A mostly hydrophobic surface spread over several helices poses an awkward chemical problem. A binder has to cover leucines, valines and phenylalanines, which offer little direction beyond their shape, while also accommodating the polar and charged groups among them. The surface here belonged to a BlaI/MecI/CopY family transcriptional regulator from Alicyclobacillaceae bacterium MYW30-H2.

Target sequence: MARRKDARSFHLNAEGIERVLGPLETEIMHIFWKNGELPIRDVQDLLLEKREISFNTVMTIIHRLAEKGLLQKKDRNKSSPYIPTKTKESFLAEISHDVTSVLIKDFGKFAVSQFVDILYEVDPSLLRELEKRIEKYK

The starting minibinder, 87 residues long: SSSIFLRLVKIIREFAEDAIEDAIEEAKDDEAKKLLKKLKKLMEDKFDKAEEAHEKDPDSKKAKMNLLFAVFLVYLVPAVIKKIKNN

Folding the sequences together gives this model.
């Protein structure tokens, strides 16, 4: 029963590995996170400053990012701008959570112990800072 | 050609390093900059070790552990940045 519960939560986010962005998808998402809402043409204009790229290619990638749930059309009209559905920080947190959920099962509470050892080995003041934060949540 | 593991490492690394570099530039306190630079160096080390171990052995437990530690460090960065801004 605990296994099914963990598997359900895990598998809903584990397939998020397919949401891992390629280089051009990443570049386009950075453009949206910096600028907010943009029509496809404006995204193309910004990309043309660094590379050759067609409007159709940019459109295809933006539609794919929208299908992945990272962008959405603001209005229903043909020239509507797209907007990001989440912040860069939220996206990083989701990916980090998915990776943690997958990997922590292999290592359990032992991973925490080894992480503490790594902090101490590199710089004991990092361990003291972590301890201060943990005490806040008692 | 590149594995899903390596693609995850590259994506997480890119966003985390950008965020910590921005935080270092915005930090007004020298002790805060020092801490952020130590965290950046530790994160880079764990990403490097994850990549190295995975290239030697795609099933490497060391690679997975180093990626997990890098992600733990990524969780620390926002907390440190928020504390610096409030102080």
């Amino acid at each position: 029963m605990a296994r099914r519960k963990d598997a359900r939560s895990f598998h809903l986010n584990a397939e998020g590995i397919e949401r891992v962005l390629g280089p051009l998808e990443t570049e386009i998402m950075h453009i949206f996170w910096k600028n907010g809402e943009l029509p496809i043409r404006d995204v193309q204009d910004l990309l043309l400053e660094k590379r050759e790229i067609s409007f159709n290619t940019v459109m295809t990638i933006i539609h794919r990012l929208a299908e992945k749930g990272l962008l959405q059309k603001k209005d229903r009209n043909k020239s509507s701008p797209y907007i990001p559905t989440k912040t860069k920080e939220s996206f990083l947190a989701e990916i980090s959570h998915d990776v943690t959920s997958v990997l922590i099962k292999d290592f359990g509470k032992f991973a925490v112990s080894q992480f503490v050892d790594i902090l101490y080995e590199v710089d004991p003041s990092l361990l003291r800072e972590l301890e201060k934060r943990i005490e806040k949540y008692k | 050609s590149s594995s899903i593991f390596l693609r995850l490492v590259k994506i997480i690394r890119e966003f985390a390093e950008d965020a910590i570099e921005d935080a270092i530039e915005e930090a007004k306190d020298d002790e805060a900059k020092k801490l952020l630079k130590k965290l950046k160096k530790l994160m880079e080390d764990k990403f490097d070790k994850a990549e190295e171990a995975h290239e030697k052995d795609p099933d490497s437990k060391k690679a997975k552990m180093n990626l997990l530690f890098a992600v733990f460090l990524v969780y620390l960065v926002p907390a440190v940045i928020k504390k610096i801004k409030n102080n």

The binder met the target mainly through helices 1 and 3, with a smaller contribution from helix 2. Each design below was made from the best one so far, called the baseline, and compared with it. Binding was never measured; every structure and outcome here is a computed prediction.

## Design 1: F15Y

F15Y added a hydroxyl to a helix 1 ring that lay among the target's T26, H30, W33, F91 and L92. The design was inferior by the score and was set aside. No reliable bound arrangement emerged, so the reason is an inference: this largely nonpolar pocket may have lacked the room or the hydrogen-bond partner that a hydroxyl needs.

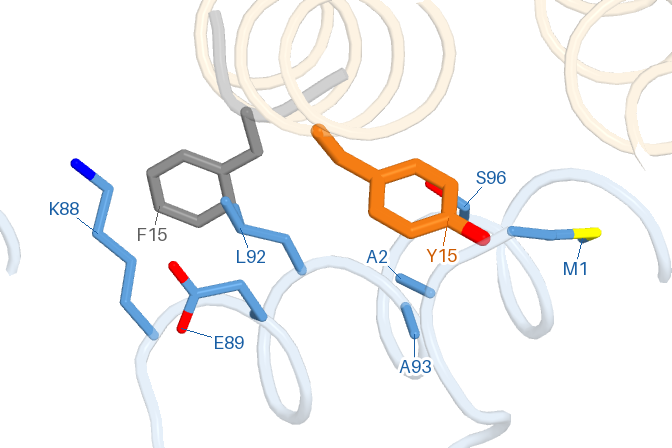
F15Y, with the old side chain in gray, the new one in orange and target residues, including K88, E89 and L92, in blue. Only one of the repeated predictions is pictured each time, with dashes for its possible hydrogen bonds; the discussion ignores those that don't recur across predictions.

## Design 2: R7D and I12A

Two helix 1 substitutions came together. R7D replaced an arginine hydrogen-bonded to the backbone of the target's V20, and I12A shortened a side chain resting on the target's I95. The pair was computed to be strongly unfavorable and was dropped. The binder could not be placed with confidence. Losing either the arginine's reach or the isoleucine's nonpolar bulk could have been responsible.

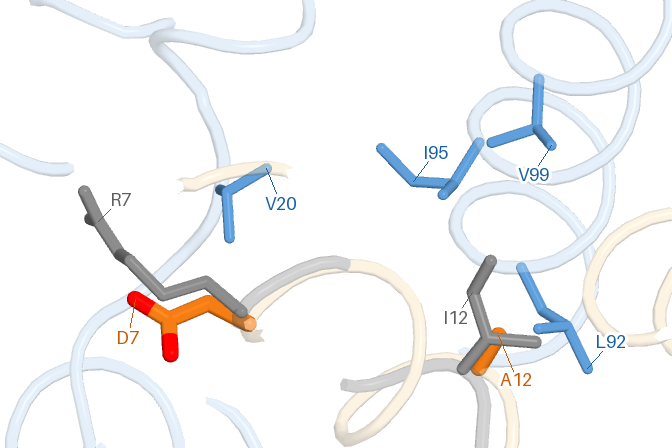
R7D and I12A laid onto the baseline pose, near target residues V20, L92, I95 and V99.

## Design 3: L39N and L73V

L39N put a polar amide at a helix 2 position with no consistent target contact, while L73V trimmed a helix 3 leucine that touched the target's F115. By the score this design was far inferior, and the baseline stood. Its bound position was uncertain. Asparagine might have disturbed the binder's own fold, or valine might have fallen short of the target; both also suit a helix less well than leucine.

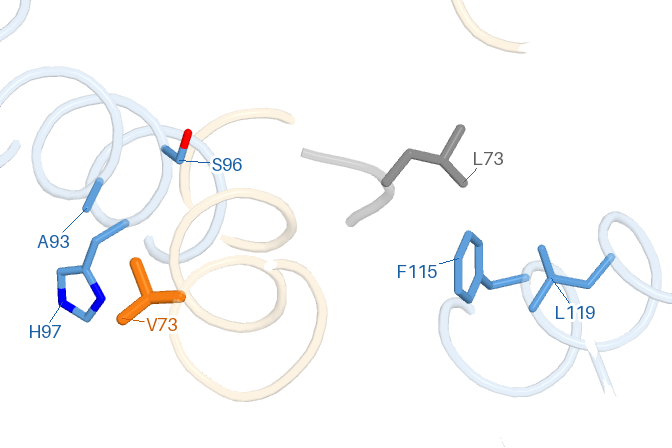
L73V laid onto the baseline pose, with target residues including F115 and L119.

## Design 4: V71A

In helix 3, V71 sat against the target's S96 and V99. Cutting it back with V71A was computed to be highly unfavorable, so the valine stayed. The prediction gave no dependable complex. Alanine is comfortable in helices, which makes a gap in the interface a likelier explanation than a damaged backbone.

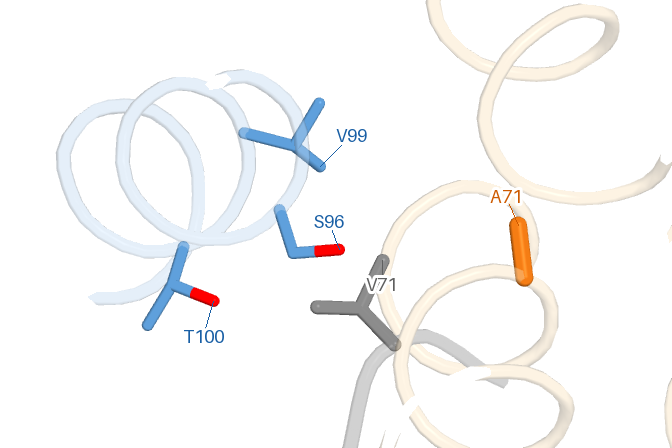
V71A overlaid on the baseline pose, beside target residues S96, V99 and T100.

## Design 5: Y75P

Y75P replaced a helix 3 tyrosine that leaned on the target's S96 and hydrogen-bonded to the backbone of its H97. The result was far inferior by the score and was discarded, with no trustworthy pose to inspect. Proline could supply neither the aromatic ring nor the hydroxyl, and its lack of a backbone NH may also have distorted the helix.

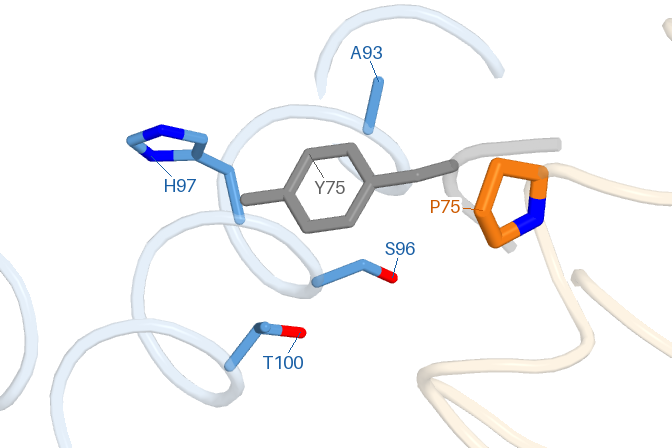
Y75P with target residues A93, S96, H97 and T100.

## Design 6: A16M

The helix 1 residue A16 only grazed the target's L92, and A16M put a long, flexible side chain there. This was computed to be very unfavorable, and alanine was retained. The model could not settle on a complex. A light contact need not mean spare room, and methionine may have crowded the two surfaces apart.

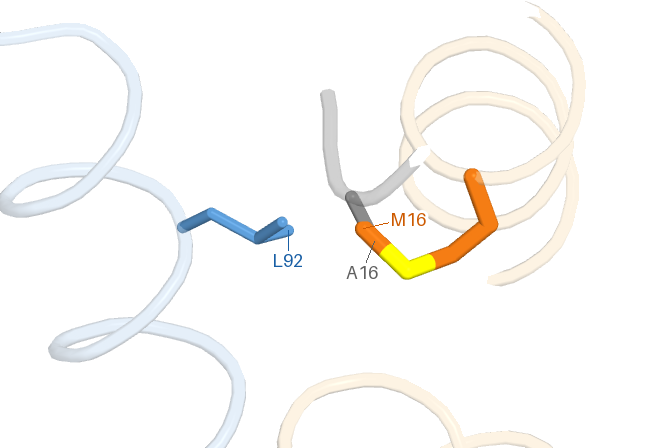
A16M next to the target's L92.

## Design 7: K61V

K61V exchanged a helix 3 lysine, which lay against the target's F107, for a short branched residue. The design was inferior by the score and was not kept. Its placement was unclear, but lysine's chain of methylene groups may have covered the aromatic ring in a way that valine, although more hydrophobic, could not.

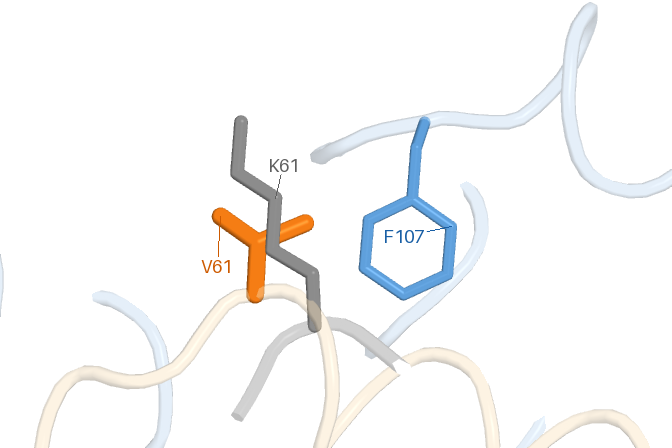
K61V beside the target's F107.

## Design 8: R7Q and F69A

R7Q altered the arginine that bonded to the backbone of the target's V20, and F69A removed a helix 3 ring from the target's Q114, F115 and I118. The design was about level by the score, leaving the baseline unchanged.

Q7 rested on the target's V20 without the hydrogen bond, and A69 just brushed its Q114 and I118. Elsewhere, the binder's L35 reached the target's V122, M65 met the target's Q114, and Y75 gained a hydrogen bond to the target's S96 backbone, while L68 lost the target's I104. These adjustments may have offset the losses, suggesting that neither the arginine nor the ring was indispensable.

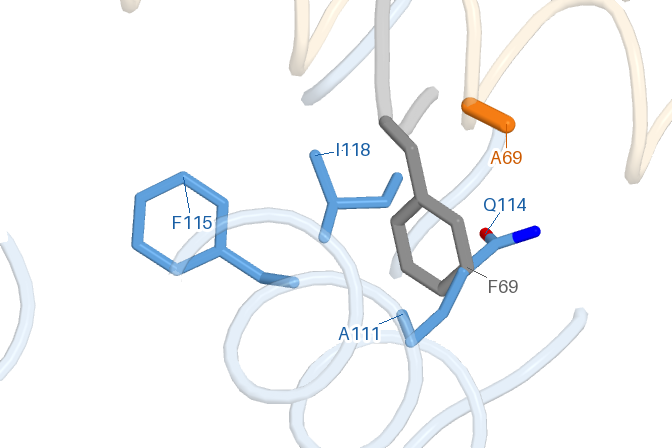
F69A among target residues A111, Q114, F115 and I118.

## Design 9: R7V

R7V changed the same arginine on its own, removing the group that bonded to the target's V20 backbone. It was computed to be strongly unfavorable and was rejected, and no convincing pose appeared. Glutamine had been tolerated in one pair, whereas aspartate had fared badly in another. Position 7 may therefore have needed a longer, polar, helix-friendly side chain more than that particular hydrogen bond.

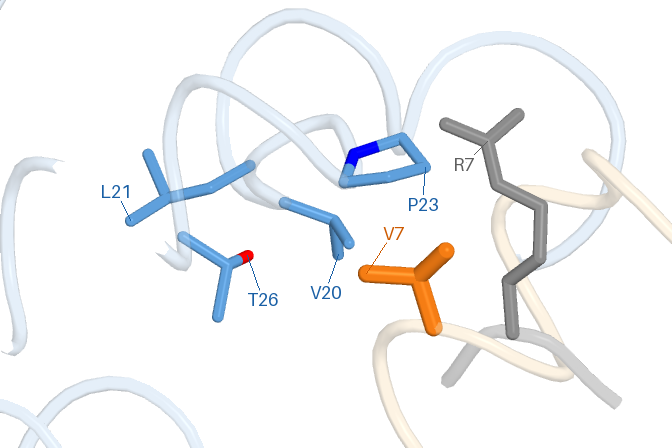
R7V with target residues V20, L21, P23 and T26.

## Design 10: K38S and K64I

K38S removed a helix 2 lysine that formed a salt bridge with the target's D123. K64I replaced one in helix 3 that paired with the target's D106 and lay across its L103 and F107. Far inferior by the score, the design was dropped. It had no reliable pose. Taking partners away from two acidic residues was a plausible cause, though the cost of each substitution could not be separated.

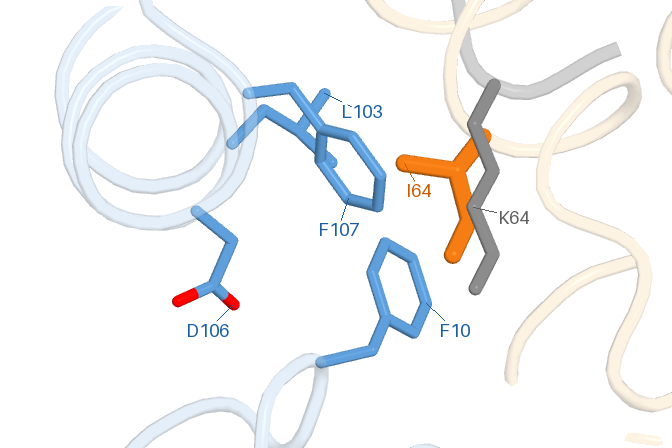
K64I with target residues F10, L103, D106 and F107.

## Design 11: I11M

I11M swapped a branched helix 1 side chain, in contact with the target's L21, for a longer unbranched one. The substitution was computed to be favorable, and this design became the baseline.

M11 kept the contact with the target's L21 and added its R19, V20, F91 and I95. The binder's Y75 also picked up the target's R133. Methionine's reach and flexibility probably let it fill the space between two separate stretches of the target chain.

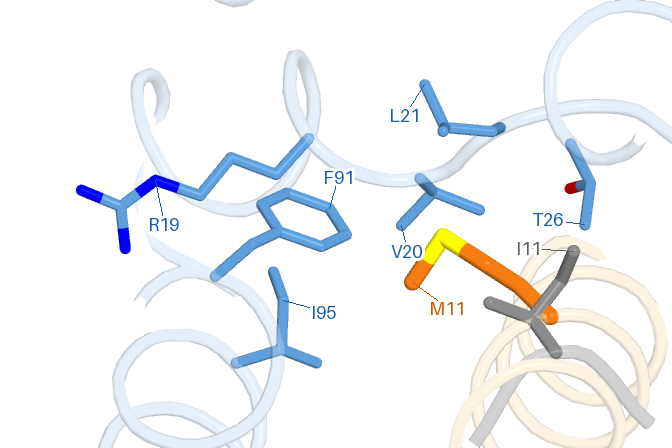
I11M amid target residues R19, V20, L21, T26, F91 and I95.

## Design 12: P78L

P78L replaced a helix 3 proline that made only glancing contact with the target's R133. The design was superior by the score, so P78L joined I11M in the baseline.

L78 settled against the target's E89, L92 and A93. The binder's L8 and L67 gained the target's I95 and F10, respectively, while its L35, M65 and Y75 lost the target's D123, A111 and R133. The benefit may have come from the added nonpolar packing, from a more regular helix without proline, or from both.

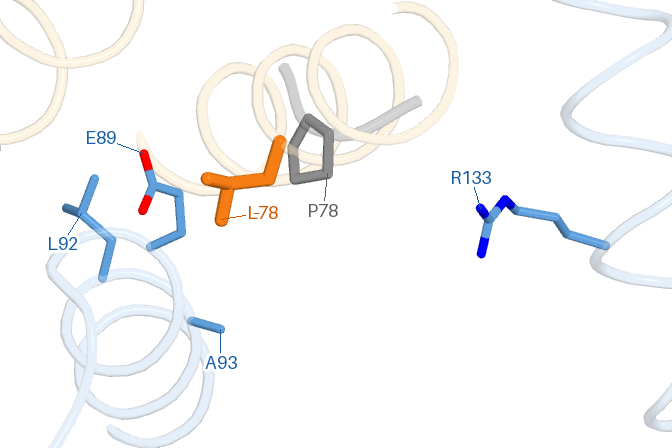
P78L with target residues E89, L92, A93 and R133.

## Design 13: A16E

In this baseline, the binder's A16 rested against the target's L92. Introducing a charge with A16E was computed to be highly unfavorable, and the substitution was not adopted. The complex was again uncertain. Burying a carboxylate beside leucine is costly, but since neutral methionine also did badly, limited space was the simpler explanation for both.

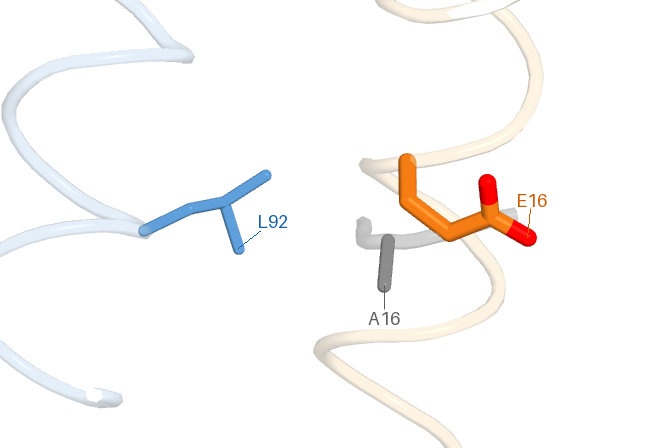
A16E next to the target's L92.

## Design 14: A19V

A19V enlarged a helix 1 alanine that skimmed the target's K88, E89 and L92. It was computed to be roughly neutral and was not carried forward.

V19 pressed more fully on those residues, but the binder's D22 lost its salt bridge to the target's K88. The binder's K38 and L67 also lost their packing against the target's V122 and F10. The local gain may have been cancelled by these losses.

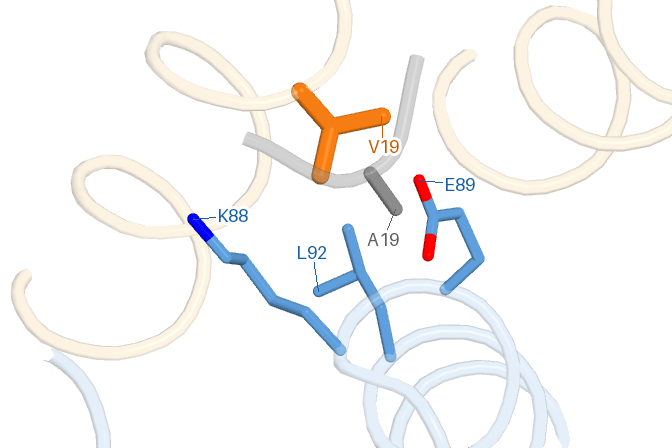
A19V facing target residues K88, E89 and L92.

## Design 15: L67I and L68R

L67I and L68R changed neighboring leucines in helix 3. The first touched the target's F10, V99 and L103, and the second its T100, L103 and A111. The pair proved far inferior by the score, and both leucines stayed. No bound arrangement could be trusted. A charged arginine in this nonpolar patch was the more obvious suspect, although isoleucine's different branching could also have contributed.

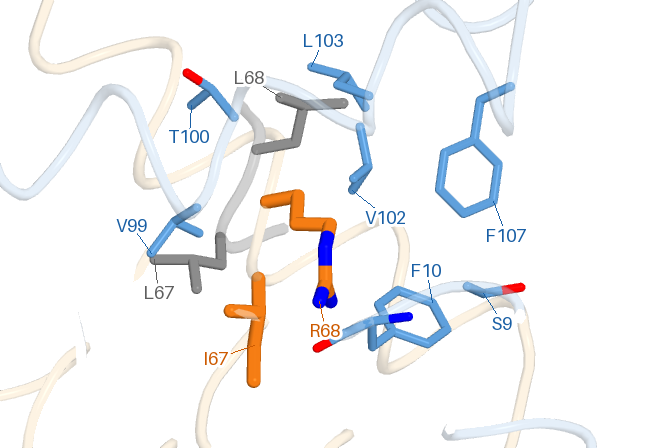
L67I and L68R with target residues including F10, V99, T100, L103 and F107.

## Design 16: F5L

Near the start of helix 1, F5 lay against the target's F10. F5L, which removed the aromatic ring, was computed to be strongly unfavorable and was left behind.

L5 contacted the target's V99 instead, and the binder's L76 gained the target's F115. However, the binder's M11 lost the target's F91, and L67 lost the target's F10 and V99. The ring may have supported the packing around it, so that its removal affected both helices.

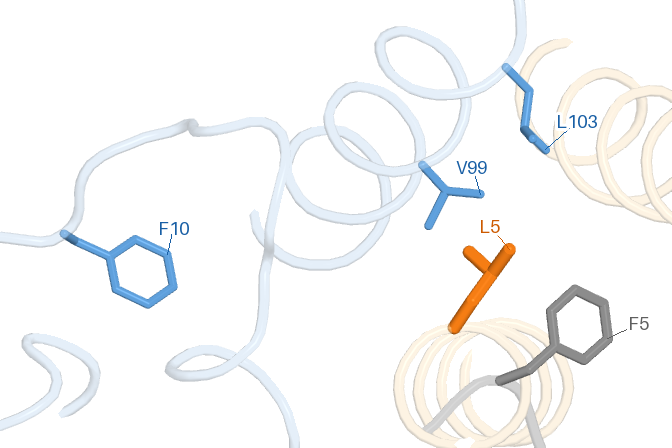
F5L near target residues F10, V99 and L103.

## Design 17: E14S and D45K

E14S shortened a helix 1 glutamate that, in this baseline, lay against the target's T26. D45K reversed a charge at a helix 2 position with no persistent target contact. Together they were superior by the score, and both were kept.

S14 hydrogen-bonded to the target's H30, as E14 had in the starting design, and the binder's F15 gained the target's M29. K45 still had no regular partner on the target. Serine may have allowed a closer fit, but an effect of D45K on overall charge or on the binder's fold could not be excluded.

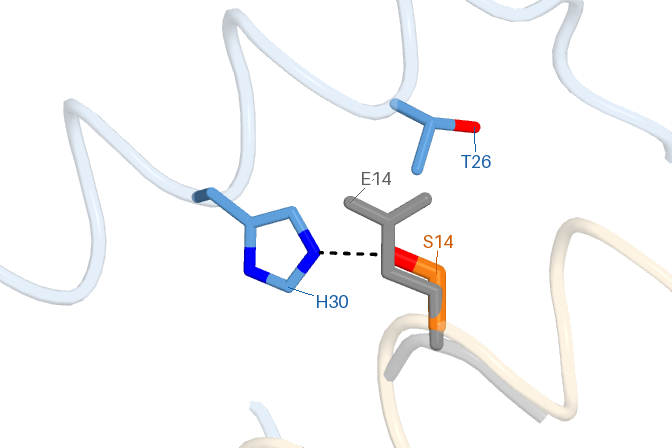
E14S with target residues T26 and H30.

## The final design and the target's preferences

Design 17 was the best overall. It carried I11M, E14S, D45K and P78L, was far superior to the start by the score, and had a confidently predicted interface.

Final sequence: SSSIFLRLVKMIRSFAEDAIEDAIEEAKDDEAKKLLKKLKKLMEKKFDKAEEAHEKDPDSKKAKMNLLFAVFLVYLVLAVIKKIKNN

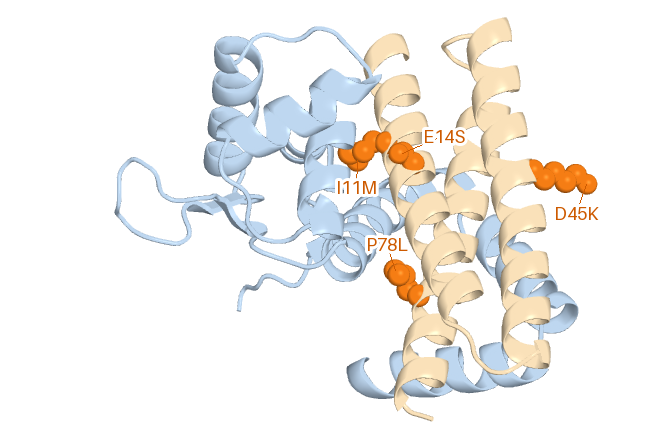
The whole final complex, with the target in pale blue, the binder in pale orange and the side chains that differ from the start as orange spheres.

The predictions favored a closely fitted nonpolar face built from two binder helices. On helix 1, that meant phenylalanine at 15 against the target's W33, F91 and L92, methionine at 11 spanning the target's L21 and I95, phenylalanine at 5 and a small alanine at 16. On helix 3, it meant valine at 71, tyrosine at 75 bonding to the target's backbone, and leucine at 78 against the target's L92 and A93. Leucines at 67 and 68 were also preferred, though tested only as a pair.

Around that face, the predictions favored a long polar side chain at binder position 7 and lysine at 61 beside the target's F107. Paired substitutions gave less direct support for lysines at 38 and 64, near acidic target residues, and for serine at 14 together with lysine at 45. Positions 19 and 69 appeared more forgiving. The changes to avoid, by these predictions, were larger residues at 16, a hydroxyl on the ring at 15, smaller residues at 5 or 71, valine at 7 or 61, proline at 75 or 78, and probably a charge at 68.